Substitutions in a minibinder against a Bacillus cereus group acyl carrier protein

The surface that the binder covered on its target, an acyl carrier protein from the Bacillus cereus group, was a largely hydrophobic stretch of helix bordered by acidic side chains and loops. The binder was an 87-residue helical miniprotein. All structures and binding changes described here were computational predictions, and none was measured.

Target sequence: MNSIISEKISYKEVQEVLIAVIKKETYLDEVKLDSTLQNLDIDSLLFAEILVNVQNEFDQDIEIEKYLAKEVSSPTVKNVVEALYKALNV

Starting binder sequence: SEEEEEEDLEEIEEIRRKLEDYKPRAARLFESGRISLTSFEAMLYLDFGADEALSKPSKKLVERVKRLAELIFERVLEAEEEEEAEQ

In silico complex, binder last:
Amino acid sequence: MNSIISEKISYKEVQEVLIAVIKKETYLDEVKLDSTLQNLDIDSLLFAEILVNVQNEFDQDIEIEKYLAKEVSSPTVKNVVEALYKALNV
Amino acid sequence: SEEEEEEDLEEIEEIRRKLEDYKPRAARLFESGRISLTSFEAMLYLDFGADEALSKPSKKLVERVKRLAELIFERVLEAEEEEEAEQ
Repeated sequence: MNSIISEKISYKEVQEVLIAVIKKETYLDEVKLDSTLQNLDIDSLLFAEILVNVQNEFDQDIEIEKYLAKEVSSPTVKNVVEALYKALNV
Repeated sequence: SEEEEEEDLEEIEEIRRKLEDYKPRAARLFESGRISLTSFEAMLYLDFGADEALSKPSKKLVERVKRLAELIFERVLEAEEEEEAEQ
């Protein structure tokens, strides 16, 4: 089914999926948008796992590297949502 | 326990052995556009994570390595099946 690929995925849906995956992988009850990955104790290995799970949820390969600012030491959850939204709606 | 720790390390060693086989397969799939850079880079992070788990084991690190290995090895197999279905 290609309808998901041809339709834009909403910002809200991206946010809900990312937060759900983060909660599942970190076992946190709450994930705030302005928390940094560092504050949530998400290292590179865990972040890679989170991104692969998000790819599985949307059944799409996702490339977010060009949408994440290289200048910040640790992006916020909101920054990742924005990067995912852009990558999914290219 | 000592038995539980030994089982965890054996699992990491098996993942490391599978990585020797899966890395060139993942590279070919990436070069042909069948898996994303995100998936290929996750394979590289897995390689580093497995080495770290063997030298400085912890239950948290072992669990992360096992989870990521399952996801990535499955993705490689899926991509290969998709490729075969096109032939």

At the start, the binder's second helix and the loop before it lay against target Ser44, Leu51, Gln55 and the loop from Asp61 to Glu63. Its third helix covered target Leu45, Leu46 and Val52 and formed salt bridges with the surrounding acids. Each candidate was compared with the parent sequence, meaning the best design up to that point.

The first candidate carried A26G, and its predicted affinity matched that of the parent sequence. Neither alanine nor glycine at this site in the binder's first helix held a contact with the target. Binder Ile72 lost touch with target Val52 at no evident cost, and the substitution was not kept.

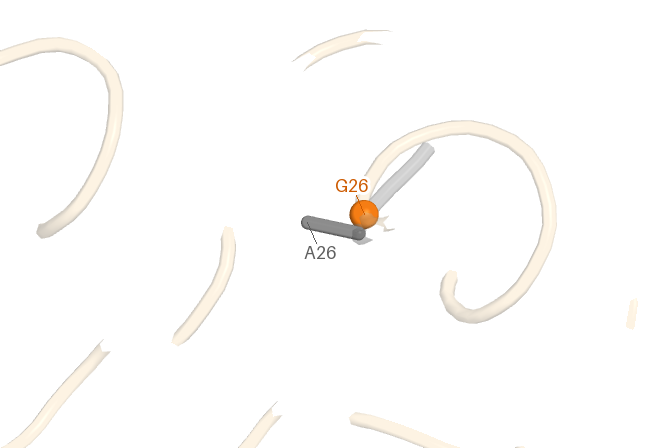
A26G, with no target residue near enough to draw; close-ups show old side chains in gray, new ones in orange and target residues in blue. Dashes in these pictures mark polar contacts in a single prediction; the discussion ignores those that don't recur across predictions.

The L71S candidate was predicted to be a weaker binder than the parent sequence. Leu71, on the binder's third helix, had rested against target Val52, whereas the serine version could not be placed reliably on the target. A small polar side chain probably left that hydrophobic spot poorly covered. Leucine stayed.

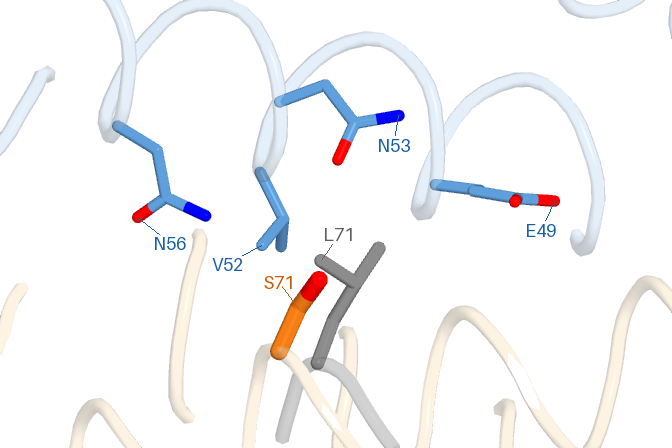
L71S beside target Glu49, Val52, Asn53 and Asn56.

E63L likely left complex formation unaffected. Neither the glutamate nor the leucine, on the binder's third helix, engaged the target steadily. Binder Tyr45 gained a contact with target Ala48, but the substitution was not carried forward.

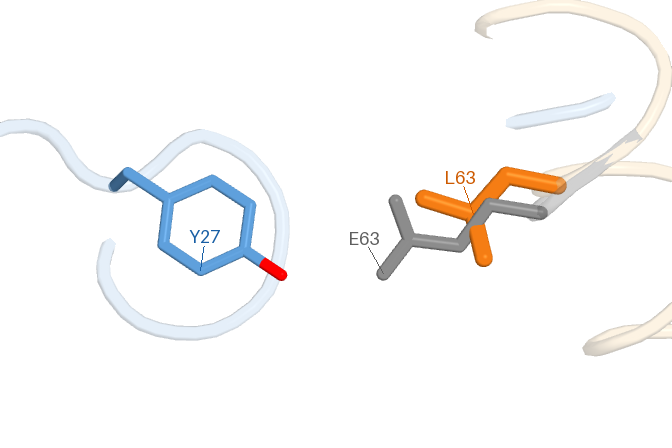
E63L near target Tyr27.

With L46V on the binder, predicted affinity stayed level with the parent sequence. Leu46, in the second helix, only grazed target Leu45, and valine did the same. A smaller hydrophobic residue appeared adequate here but offered no advantage, so leucine remained.

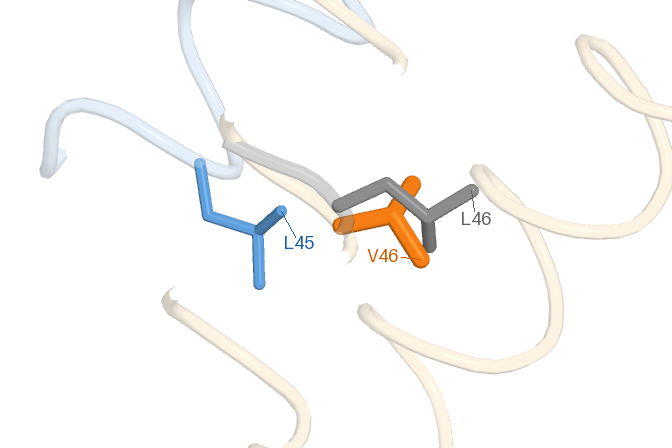
L46V next to target Leu45.

The E63S candidate was modelled as neither stronger nor weaker than the parent sequence. Like glutamate, the short, neutral serine found no lasting partner on the target, and it was not adopted.

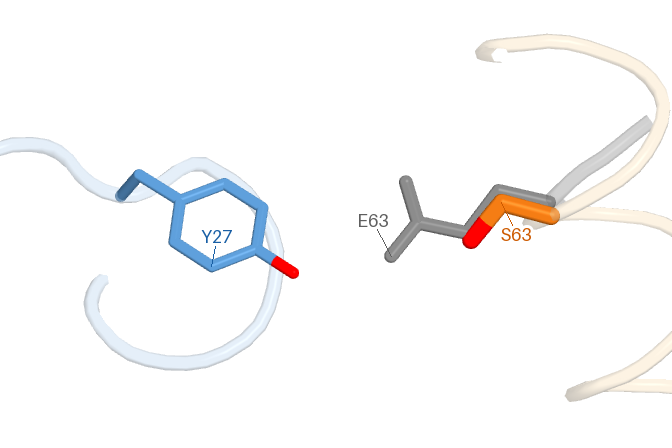
E63S with target Tyr27.

E63D likely made no difference to complex formation. Aspartate made no steady target contact either, although binder Arg64 slipped off target Leu45. Hydrophobic, polar and acidic residues had all fared alike at binder position 63, suggesting that the interface asked little of it. Glutamate stayed.

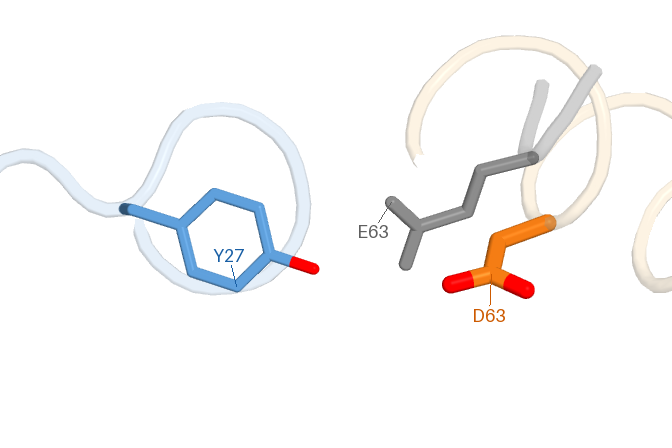
E63D in the vicinity of target Tyr27.

Placing L37R on the binder increased predicted affinity over the parent sequence. Leu37, at the start of the second helix, had contributed only a backbone hydrogen bond to target Glu63. Arginine preserved that bond, lay against Glu63 and formed a salt bridge with target Glu65, while binder Tyr45 picked up target Ala48. A long, positive side chain plausibly suited this acidic edge better than leucine. The candidate became the parent sequence.

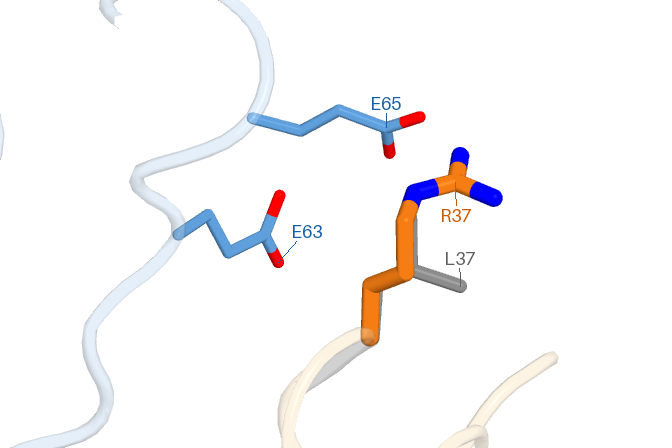
L37R with target Glu63 and Glu65.

The S39V candidate, built on L37R, was predicted to be the stronger binder. Ser39, in the second helix, had hydrogen-bonded to target Gln55; valine gave up that bond and only brushed target Val52 and Gln55. Elsewhere, binder Lys60 formed a salt bridge with target Asp41, as it had in the starting model, binder Arg64 bonded to that residue's backbone, and binder Glu63 bonded to target Tyr27. Binder Arg75 lost its salt bridge to target Asp61.

Valine's own contacts did not explain the gain, which may have come from a small shift in how the binder sat. S39V was carried forward.

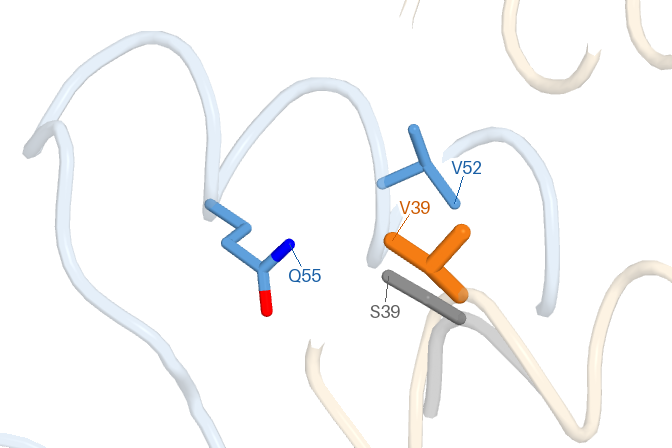
S39V beside target Val52 and Gln55.

Y45T likely favored complex formation relative to the L37R/S39V parent sequence. Tyr45, in the binder's second helix, had touched target Ser44 and Ala48. Threonine retained both and also met target Leu45, as did binder Val65. Binder Arg37 gained a backbone hydrogen bond to target Asp61 and a salt bridge with target Glu63, while the contacts of binder Glu63 with target Tyr27 and binder Leu68 with target Leu45 disappeared.

Replacing the bulky ring with a compact side chain may have let the helices settle more snugly together. The parent sequence became L37R/S39V/Y45T.

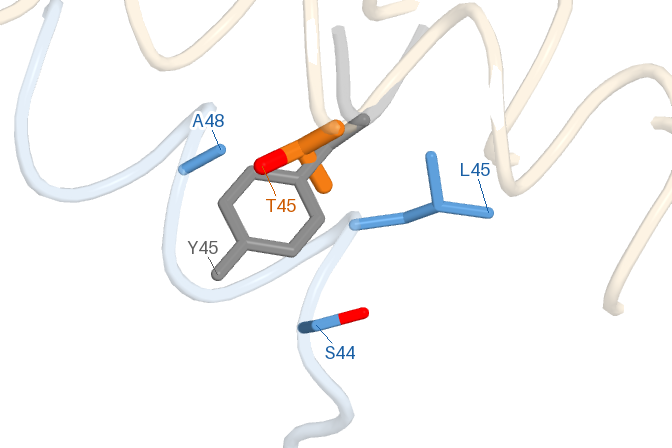
Y45T with target Ser44, Leu45 and Ala48.

With V62A on the binder, computed affinity matched the parent sequence. This third-helix position had no stable target contact as either valine or alanine, so trimming it apparently removed nothing the interface used. It was not retained.

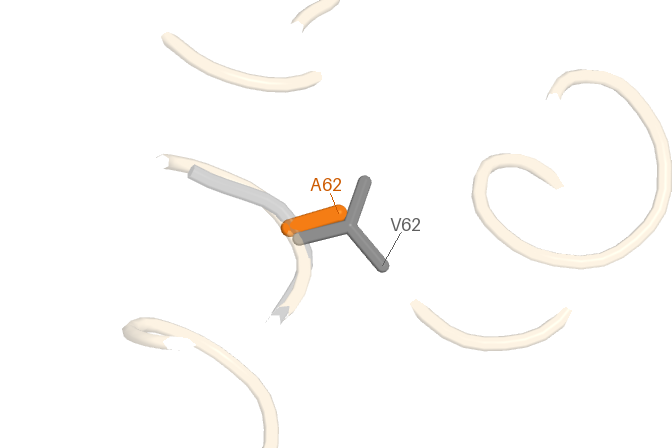
V62A, with no target residue close enough to show.

The E84A candidate was expected to bind neither more nor less strongly than the parent sequence. Glu84 sat near the far end of the binder's third helix, and neither it nor alanine reached the target. Removing so distant a negative charge seemed immaterial, and glutamate was left in place.

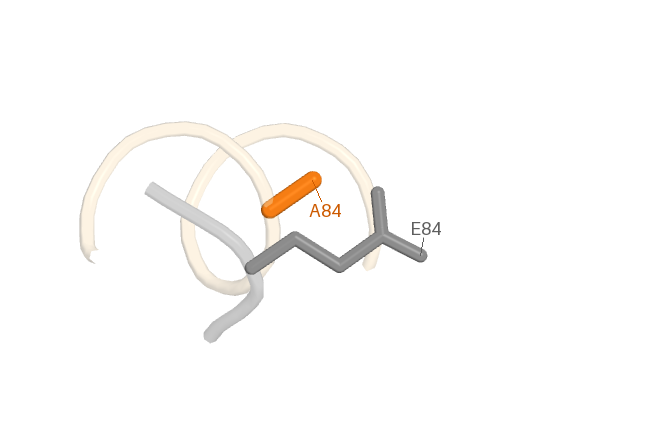
E84A, with no target residue within drawing range.

L68W likely disfavored complex formation, and by a large margin. Leu68, on the binder's third helix, had nestled against target Ala48 and Glu49; with tryptophan, no dependable arrangement of the complex emerged. The large, rigid ring was probably too much for a space in the middle of the interface. Leucine was kept.

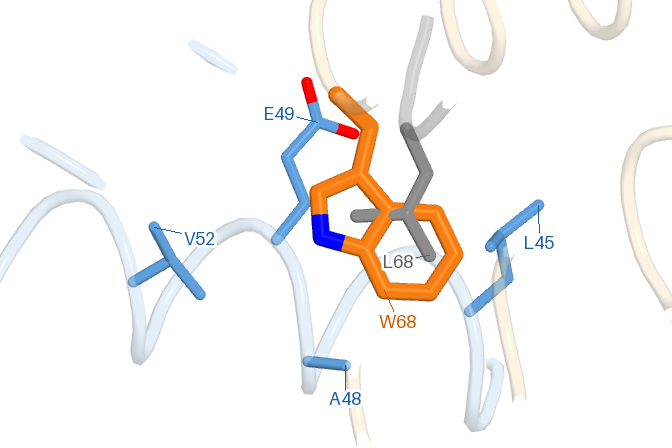
L68W among target Leu45, Ala48, Glu49 and Val52.

Introducing E10A into the binder left predicted affinity about equal to that of the parent sequence. This first-helix site stayed clear of the target with either residue. Binder Lys60 lost its packing against target Asp41, and binder Leu71 against target Val52, without apparent penalty. The substitution was dropped.

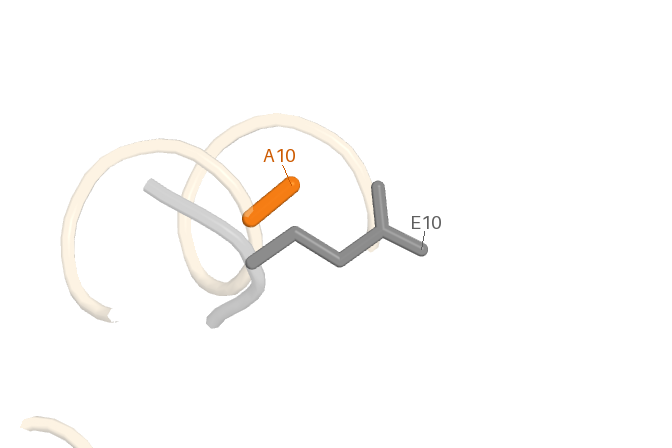
E10A, with no target residue nearby to display.

The L46R candidate was predicted to be a far weaker binder than the parent sequence. Leucine had made only glancing contact with target Leu45, yet the arginine version yielded no trustworthy bound structure. Since valine had been tolerated in the starting design, the likely problem was a long, charged side chain in hydrophobic surroundings, perhaps disturbing the binder's own packing. Leu46 stayed.

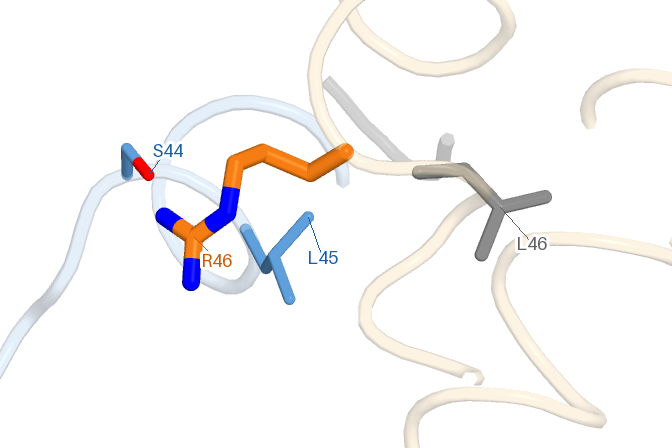
L46R near target Ser44 and Leu45.

R75K likely left complex formation unchanged. Arg75, on the binder's third helix, no longer had a steady partner in the parent sequence, whereas lysine hydrogen-bonded to target Asn56. Binder Val39 also settled against target Val52, and binder Lys60 lost its packing with target Asp41. An added hydrogen bond at the rim evidently did not guarantee a gain, and arginine was retained.

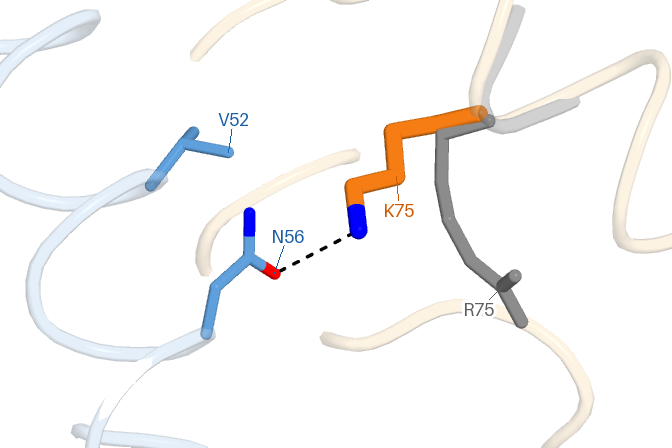
R75K with target Val52 and Asn56.

With R64A on the binder, predicted affinity fell far below that of the parent sequence. From the third helix, Arg64 had formed salt bridges with target Asp41 and Asp43, bonded to the Asp41 backbone and lain along target Asp43, Leu45 and Leu46. Alanine kept only the Leu45 contact. Across the interface, binder Ser36 lost its bond to target Gln55, and binder Arg37 lost its backbone bond to target Asp61 and its packing against target Glu63.

Arginine appeared to anchor the binder, its charged tip suiting the acidic loop and its aliphatic stem suiting the leucines. It remained in place.

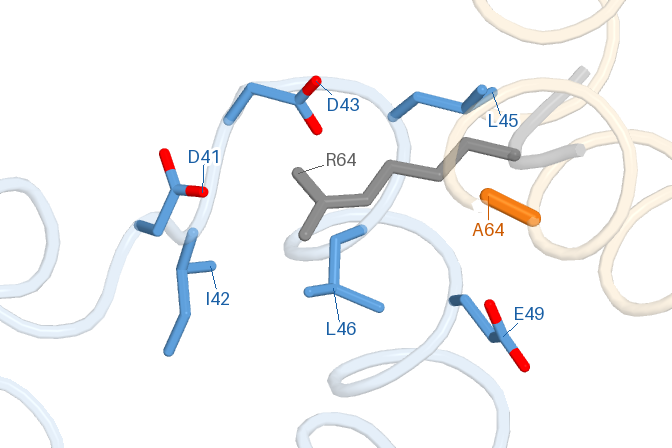
R64A with target Asp41, Ile42, Asp43, Leu45, Leu46 and Glu49.

The L61R candidate was modelled as binding about as well as the parent sequence. At this third-helix site, leucine and arginine both merely skimmed target Leu45. Packing lapsed between binder Lys60, Val65 and Leu71 and target Asp41, Leu45 and Val52, respectively. Arginine may have had more room here than at binder position 46, but it found no acidic partner and was not kept.

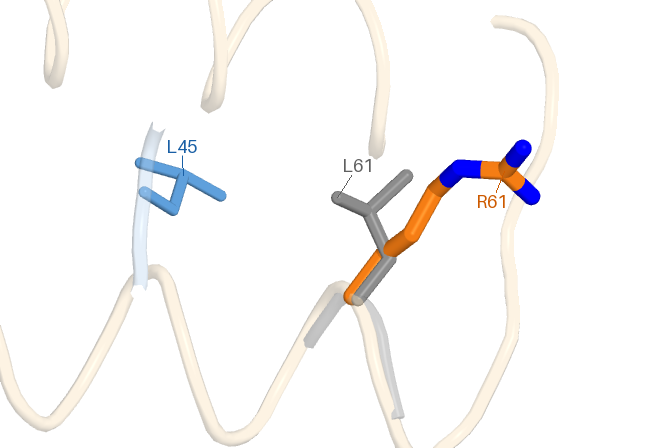
L61R beside target Leu45.

The best design overall was L37R/S39V/Y45T. It was predicted to bind far better than the starting design, with a confidently modelled interface.

Final binder sequence: SEEEEEEDLEEIEEIRRKLEDYKPRAARLFESGRISRTVFEAMLTLDFGADEALSKPSKKLVERVKRLAELIFERVLEAEEEEEAEQ

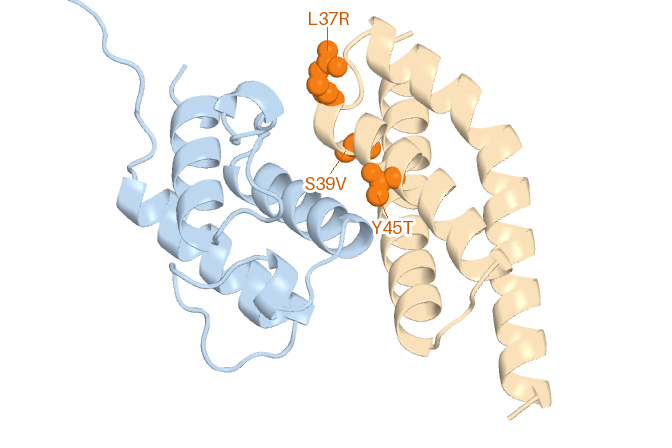
The whole final complex, with the target in pale blue, the binder in pale orange and the side chains changed from the start as orange spheres.

Taken together, the predictions favored positive side chains placed where they could reach the target's acids. The clearest cases were binder Arg64, spanning target Asp41, Asp43, Leu45 and Leu46, and binder Arg37, paired with target Glu63 in the final model. Binder Lys60 bridged to target Asp41 and binder Arg67 to target Glu25 and Glu49, though neither was varied. Also untested were binder Ser36 and Thr38, which bonded to target Gln55, and binder Glu41, which remained near the like charge of target Glu65.

Over the target's hydrophobic helix, the predictions favored small or medium uncharged residues: on the binder, threonine at 45 against target Ser44, Leu45 and Ala48, leucine at 68 against target Ala48 and Glu49, and leucine at 71 against target Glu49 and Val52. Valine was preferred to serine at binder position 39, for less clear reasons, and leucine or valine suited 46. The changes to avoid on the binder were stripping Arg64 to alanine, crowding 68 with tryptophan, putting arginine at 46 and shrinking Leu71 to serine. The substitutions tried at binder positions 10, 26, 61, 62, 63, 75 and 84 made little predicted difference.